# Designing a minibinder against a barrier-to-autointegration factor-like protein

An isoleucine sits in the middle of this site, on a target helix where the starting binder's tyrosine, asparagine and phenylalanine converge. The target is a barrier-to-autointegration factor-like protein from Polypteridae, possibly just one domain of it, and the binder is a helical protein of 90 residues. Nothing here has been assayed: all structures and effects on binding are model predictions.

Target sequence: MSSTSQKHRDFVAEPMGDKPVTALSGIGEVLGKKLEEQGFDKAYVVLGQFLILRKDDDLFIDWLKDACGANSKQALLCYSCLKEWCDAFL

Starting binder: QSIEALIRAYLINVPHFVRFGRRYIRNYEEIPDQLIEAAKKADAYFTELKRQAENNGGEFVEELEESQKDLREFAEELEEARARRARRRQ

Computed backbone of the complex, before any changes:
């Protein structure tokens, strides 16, 4: 990751609460809608998958690509966002 | 996040994890140890979630048990597939 977006900074700055899945870095309206259709409407549900996969970068990235069609950059942004959030709050 | 919200999220996550893993083993020759470990650790964590659910009114215990059965079956499936693929390479 060569830089951190404002979206990323906003997400990791506080507990995620009931924030929508689109609050995650890398997850915009298109990917968010695909995730919502499968029950991933809140960021914390995606966090659940991240934790089940034991924070493994390759598996999480592959899962996100499979689940919503994320490309490698989008999936890595989401991974980094969740990883940093967990380091700060868990 | 209340314990109920956490349990609901994990109950959503397990079917998606298992479906992803099944697609994974169809598409890849190597079955990563991390995937097998993820399934086993999720099962162990659900044992803890069941204990917490019992302490908080007992909701979702049956659903958690069903998810554990699914996780155990999946872990066995992964181990058998890994063993079969190892035999073919000999």
């Amino acid at each position: 990751m060569s830089s951190t977006s404002q979206k990323h900074r906003d997400f990791v700055a506080e507990p995620m609460g009931d924030k929508p899945v689109t609050a995650l870095s890398g997850i915009g309206e298109v990917l968010g809608k695909k995730l919502e259709e499968q029950g991933f409407d809140k960021a914390y549900v995606v966090l659940g998958q991240f934790l089940i996969l034991r924070k493994d970068d390759d598996l999480f990235i592959d899962w996100l690509k499979d689940a919503c069609g994320a490309n490698s950059k989008q999936a890595l942004l989401c991974y980094s966002c969740l990883k940093e959030w967990c380091d700060a709050f868990l | 996040q209340s314990i109920e919200a956490l349990i609901r999220a994990y109950l959503i996550n397990v079917p998606h994890f298992v479906r992803f893993g099944r697609r994974y083993i169809r598409n890849y020759e190597e079955i990563p140890d991390q995937l097998i470990e993820a399934a086993k650790k999720a099962d162990a964590y659900f044992t803890e979630l069941k204990r917490q659910a019992e302490n908080n009114g007992g909701e979702f215990v049956e659903e958690l048990e069903e998810s554990q059965k699914d996780l155990r079956e999946f872990a066995e499936e992964l181990e058998e597939a890994r063993a079969r693929r190892a035999r073919r390479r000999q």

That isoleucine is the target's Ile52. The binder's first helix runs across it, reaching from target Tyr44 to Asp66, while its second helix meets target Arg54. Every mutation below is in the binder, and each mutant is built from and compared with the working design, meaning the best one so far.

## p.His16Leu/p.Tyr24Thr

This mutant comes out far behind in the prediction. In the first helix, His16 hydrogen-bonds to the backbone of target Gln38 and lies against Phe40, while Tyr24 rests on target Leu59. Leucine cannot make that bond, and threonine has much less reach. Either loss could matter, but the mutant has no reliable modelled pose to inspect.

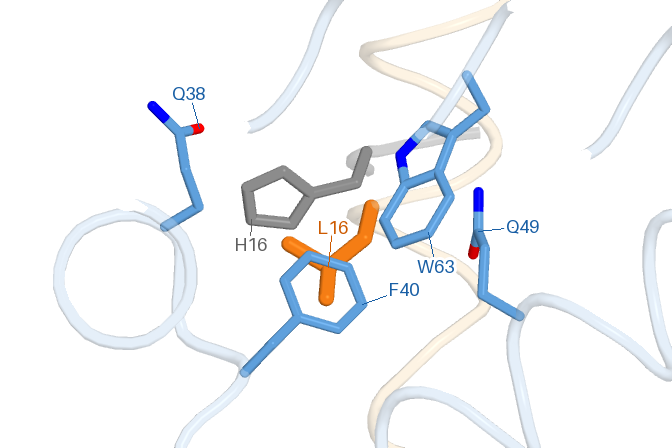
The p.His16Leu site near target Gln38 and Phe40, with the old side chain gray, the new one orange and target residues blue. Throughout, dashed lines are the polar contacts of just the one model drawn; some don't hold up in repeat predictions, and the text doesn't count them.

## p.Glu37Tyr/p.Ala38Lys

The pair is predicted to bind much worse. Glu37, in the second helix, forms a salt bridge with target Arg54, and Ala38 grazes target Ile52, Leu53 and Arg54. Removing an acid and adding a base beside an arginine plausibly creates repulsion, though the model cannot place this mutant with confidence.

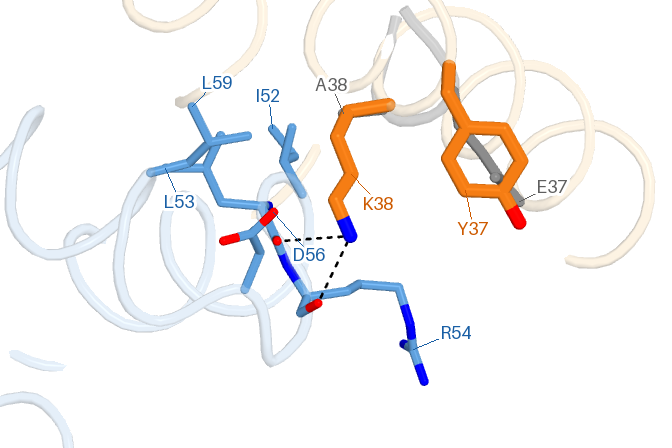
Mutations p.Glu37Tyr/p.Ala38Lys beside target Ile52, Leu53 and Arg54.

## p.Val14Arg/p.Phe17Thr

These mutations are computed to be strongly unfavorable, and no dependable pose emerges. Phe17 normally covers target Ile52 and Leu53, with Val14 at the edge of Ile52. A small polar residue and a long charged one both seem poor partners for this greasy patch, but their effects cannot be separated.

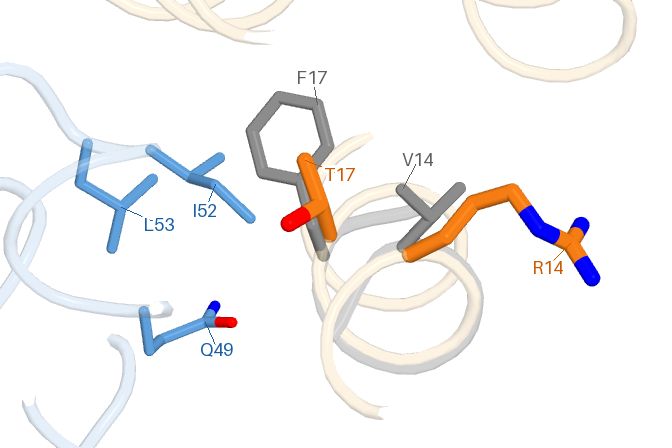
Mutations p.Val14Arg/p.Phe17Thr with target Gln49, Ile52 and Leu53.

## p.Asn13Ile/p.Tyr24Lys

The prediction puts this mutant well behind, with its docking uncertain. Asn13 lies against target Gly48, Gln49 and Ile52 and hydrogen-bonds to the backbone of Val45 and Gln49. Isoleucine has no amide to do that job, while lysine replaces the ring on target Leu59 with a flexible, charged chain. Either may be responsible.

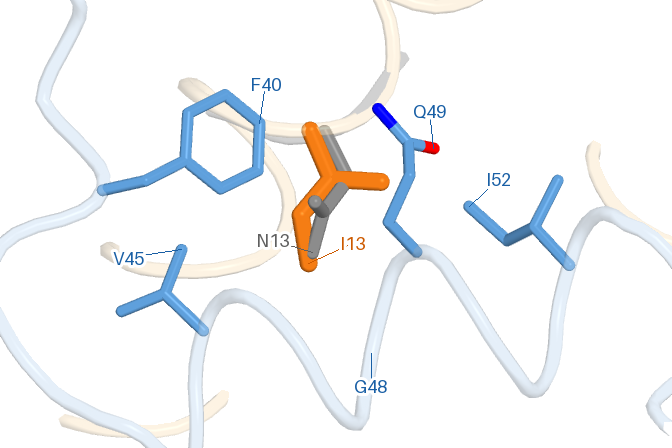
The p.Asn13Ile site among target Val45, Gly48, Gln49 and Ile52.

## p.Tyr24Glu/p.Leu35Phe

Predicted binding is much worse. Tyr24 rests on target Leu59, which the second helix's Leu35 only brushes. Glutamate would bring negative charge near target Asp62, and phenylalanine needs more room than leucine. Without a trustworthy pose, both explanations remain guesses.

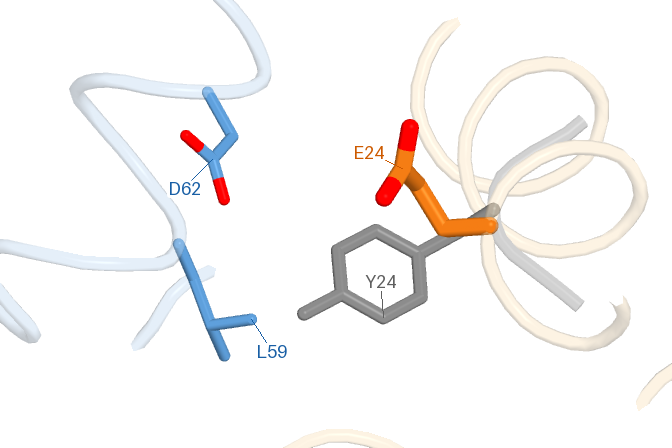
The p.Tyr24Glu site beside target Leu59 and Asp62.

## p.Asn13Leu/p.Phe17His

This combination is computed to be very unfavorable and gives no convincing complex. Leucine, like isoleucine, cannot reproduce Asn13's bonds to the target backbone. Histidine keeps a ring at position 17, but a smaller, more polar one that probably suits target Ile52 and Leu53 less well. Neither mutation is tested alone.

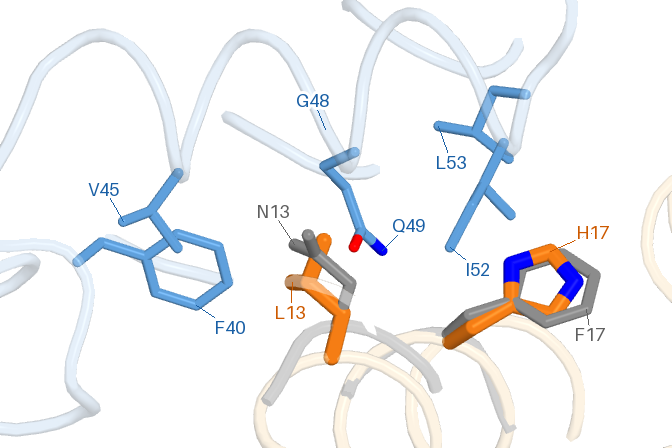
Mutations p.Asn13Leu/p.Phe17His near target Gln49, Ile52 and Leu53, with the mutant laid onto the earlier design's pose.

## p.Ala5Phe/p.Glu62Pro

This mutant comes out far ahead in the prediction. Ala5, early in the first helix, hardly reaches target Tyr44, whereas Phe5 nestles among Met16, Tyr44, Leu47 and Trp85. Binder position 62, in the third helix, has no steady target contact as either residue. Filling a hydrophobic pocket is the likely explanation, although the proline could contribute indirectly.

The rest of the interface adjusts. Binder Leu6 gains target Leu90, Tyr10 gains Leu51, and Phe20 gains Leu53. Meanwhile Gln1 loses its bond to the backbone of target Gly17, Ala9 leaves Tyr44, and Asn13 leaves Ile52. Both mutations enter the working design.

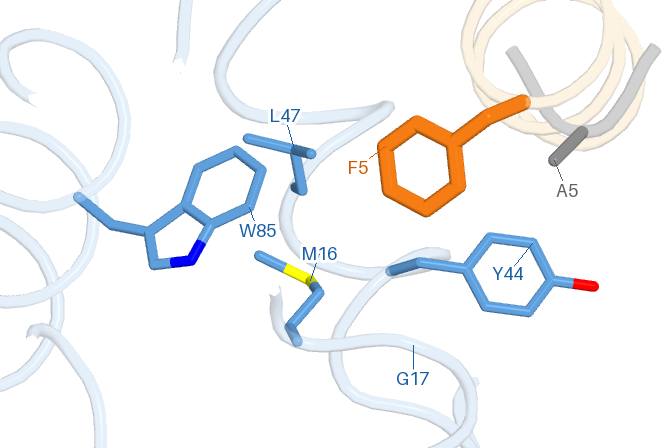
The p.Ala5Phe site among target Met16, Tyr44, Leu47 and Trp85, with the old binder laid onto the new pose.

## p.Phe20Trp

Predicted binding is about the same. Phe20, in the first helix, lies against target Leu53, Asp62 and Trp63, and tryptophan keeps these while reaching Asp66. However, binder Arg23 stops packing against Asp66, Ala38 leaves Arg54, and Tyr24 loses the hydrogen bond it now makes to target Asp62. The gains and losses may cancel, and Phe20 stays.

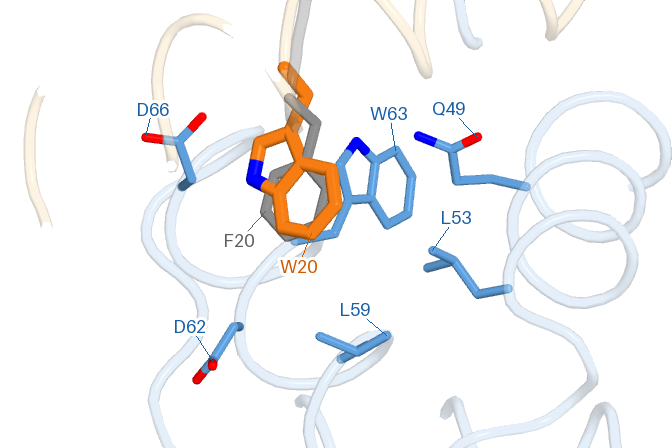
Mutation p.Phe20Trp against target Leu53, Asp62, Trp63 and Asp66.

## p.Lys41Ser

This mutation is computed to be roughly neutral. Lys41, in the second helix, lies along target Arg54. Serine keeps the contact and adds a hydrogen bond, but such bonds often yield little where water competes for them. The working design keeps lysine.

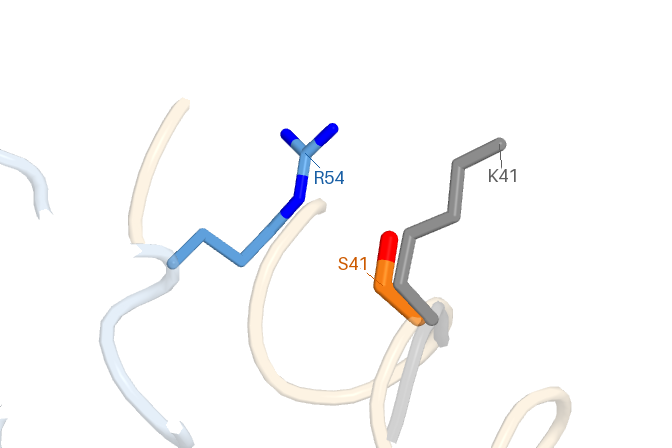
Mutation p.Lys41Ser next to target Arg54.

## p.His16Leu/p.Leu35Val

The mutant is predicted to bind far worse. Leu16 still meets target Phe40, as His16 does, and Val35 still meets Leu59. Elsewhere, binder Phe20 loses target Asp62 and Ala42 loses Ile52, while Asn13 gains contacts with Val45 and Gln49 and Arg19 bonds to the Gln38 backbone. That suggests a shifted fit, without showing which mutation causes it.

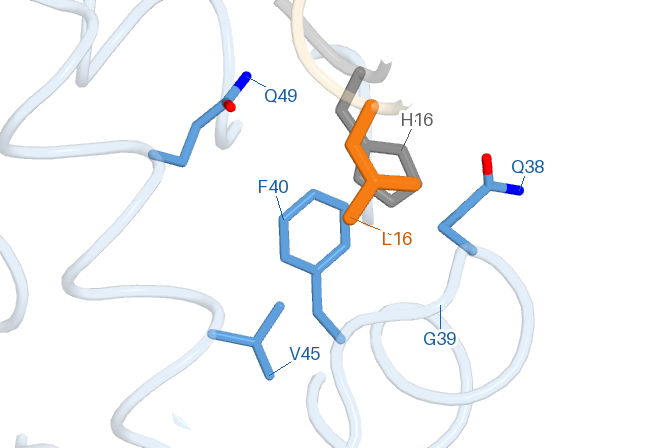
The p.His16Leu site with target Gln38, Phe40 and Gln49.

## p.Val14Glu

On its own, this mutation falls far behind in the prediction. Like valine, glutamate only skims target Ile52. Yet binder Leu6 loses target Leu90, Phe20 loses Leu53, and Ala42 loses Ile52, even as Asn13 gains contacts with Val45 and Gln49. Compact Val14 may help seat the binder's helices, so a residue with little direct contact can still matter.

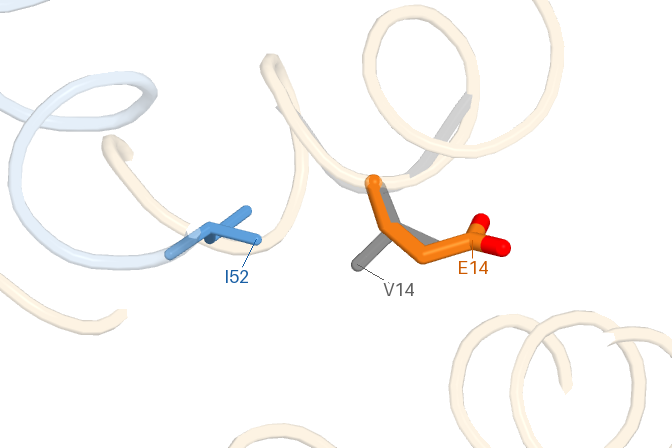
Mutation p.Val14Glu beside target Ile52.

## p.Tyr28Gly

This mutant is predicted to bind better. Tyr28, in the loop after the first helix, makes only glancing contact with target Asp62, and glycine has no steady contact at all. Binder Pro32 now settles on target Leu59, while Arg23 stops packing against Asp66. Glycine's backbone freedom may let the loop sit more comfortably, and it joins the working design.

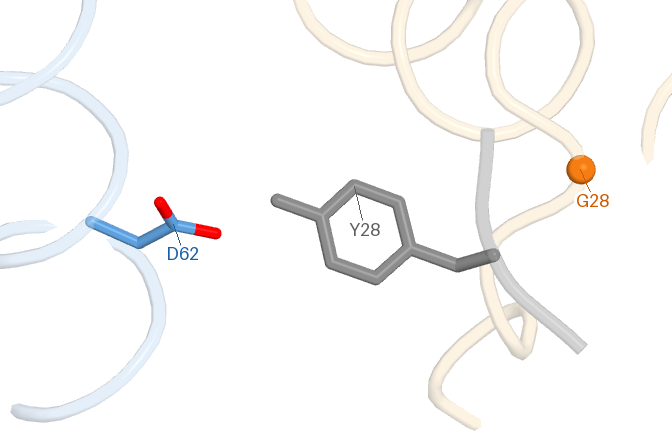
Mutation p.Tyr28Gly near target Asp62.

## p.Gln1Ser

The prediction shows essentially no change. Gln1 touches target Trp85 and Leu90, and serine lets go of both. Chain ends tend to be mobile, which may be why these contacts count for little. Gln1 is retained.

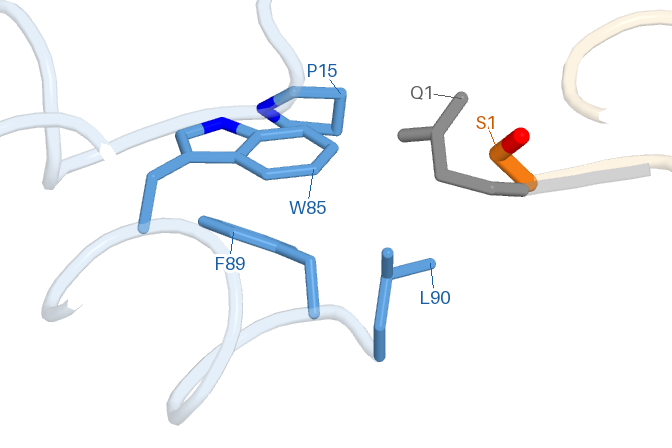
Mutation p.Gln1Ser near target Trp85 and Leu90.

## p.Ile12Gly/p.Phe20Trp

Together these are computed to be unfavorable. Ile12 leans on target Val45, a contact that glycine gives up. Trp20 keeps Phe20's partners and adds target Leu59 and Asp66. Since tryptophan alone was about neutral in the previous working design, suspicion falls on glycine, which removes hydrophobic surface and tends to destabilize helices.

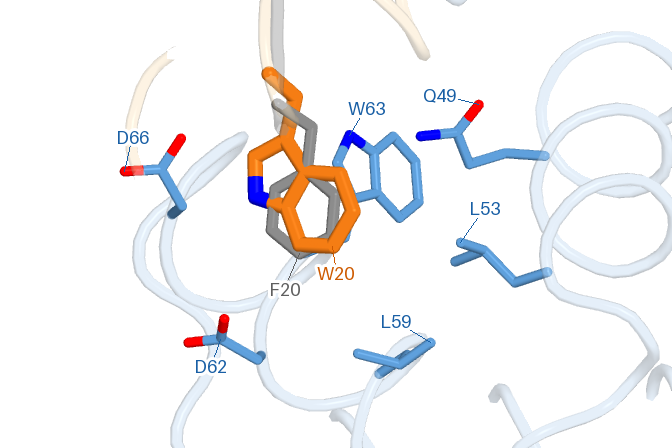
The p.Phe20Trp site among target Leu53, Leu59, Asp62, Trp63 and Asp66.

## p.Asn27Lys

This mutant comes out level in the prediction. Position 27 ends the first helix, and neither side chain holds a steady contact with the target. Binder Arg23 regains its packing against target Asp66 with no evident benefit, so the mutation is not kept.

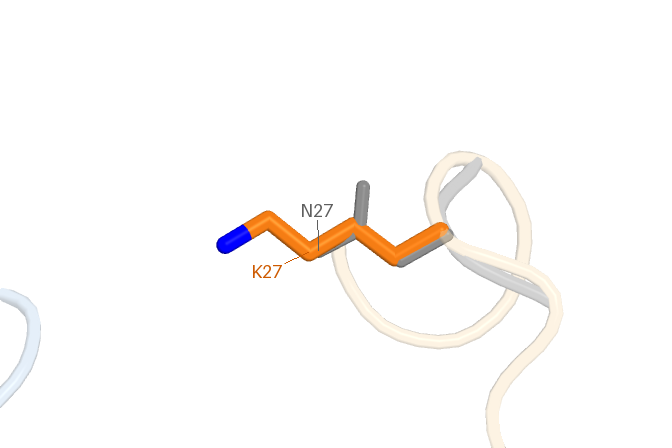
Mutation p.Asn27Lys, with no target residue close enough to be drawn.

## p.Phe20Leu

Leucine here is predicted to bind worse. It retains target Leu53 and Trp63 but loses Asp62, and binder Leu35 picking up target Leu59 does not make up the difference. Given that tryptophan is tolerated, this position seems to need the breadth of an aromatic ring.

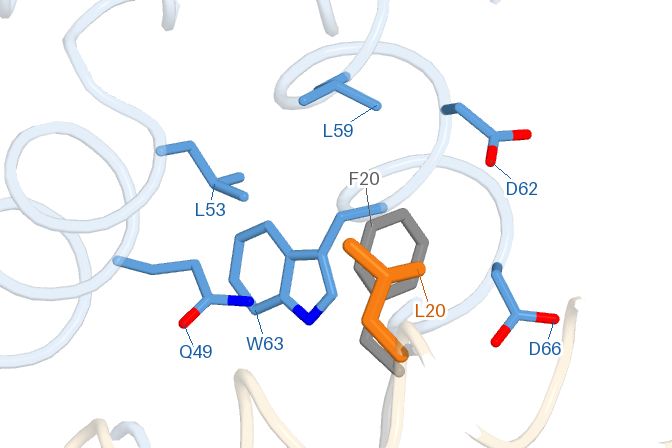
Mutation p.Phe20Leu facing target Leu53, Asp62 and Trp63.

## p.Lys41Ser

With Gly28 now present, this mutation again leaves predicted binding about unchanged. Serine touches target Arg54, as lysine does, and adds the same hydrogen bond. The position appears tolerant, and Lys41 remains.

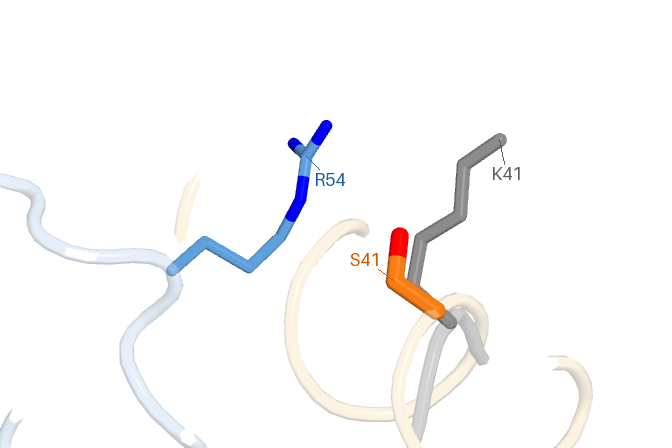
Mutation p.Lys41Ser alongside target Arg54.

## p.Val14Met/p.Tyr24Gln

This pair lands far behind in the prediction. Met14 grazes target Ile52 just as valine does, but Gln24 loses tyrosine's hydrogen bond to target Asp62. Binder Arg23 also loses its salt bridge to Asp62, Phe20 leaves Leu53, and Pro32 leaves Leu59, while Asn13 gains Val45. This end of the interface appears to loosen, and either mutation could be the cause.

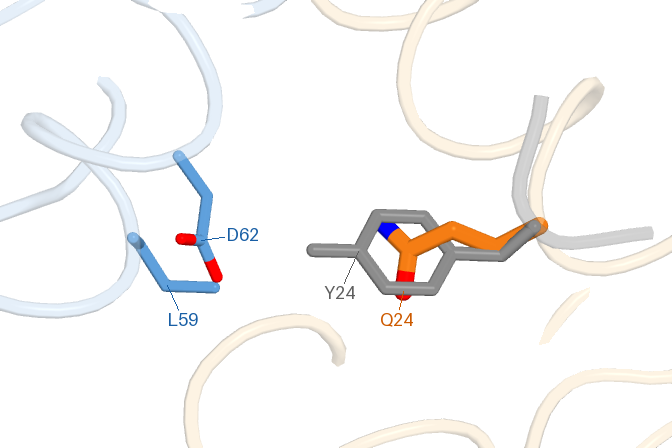
The p.Tyr24Gln site beside target Leu59 and Asp62.

## What the target wants from a binder

The best design carries p.Ala5Phe/p.Tyr28Gly/p.Glu62Pro. It is predicted to bind far better than the starting binder, with a confidently modelled interface.

Final binder: QSIEFLIRAYLINVPHFVRFGRRYIRNGEEIPDQLIEAAKKADAYFTELKRQAENNGGEFVPELEESQKDLREFAEELEEARARRARRRQ

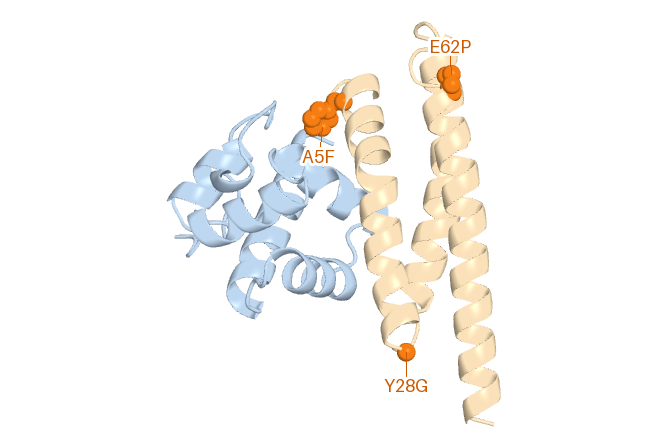
The whole final complex, with the target pale blue, the binder pale orange and side chains that differ from the start as orange spheres.

The predictions favor a first helix that presents hydrophobic side chains along the site. Binder Phe5 fills the pocket formed by target Met16, Tyr44, Leu47 and Trp85, although its gain is seen only together with Pro62. Tyr10 and Phe17 cover the target's Leu51 to Leu53 stretch, and Ile12 meets Val45. Position 20 does best with an aromatic ring against target Leu53, Asp62 and Trp63, with tryptophan offering no advantage over phenylalanine.

The favored designs also keep specific polar partners: binder Asn13 for the backbone of target Val45 and Gln49, Arg23 for target Asp62 and Asp66, and Tyr24 for Asp62. They retain His16 against target Phe40 and a compact valine at 14, and they benefit from glycine at loop position 28. The evidence for positions 12, 13, 16, 17 and 24 comes only from paired mutations, and Arg23 and Tyr10 are never varied.

The predictions argue against glutamate at 14 and leucine at 20 and, less certainly, against glycine at 12, aliphatic replacements at 13 or 16, loss of the phenylalanine at 17 or the tyrosine at 24, and added positive charge at 38 beside target Arg54. The substitutions tried at positions 1, 27 and 41 make little computed difference, so an extra contact at the rim is not enough reason to expect tighter binding.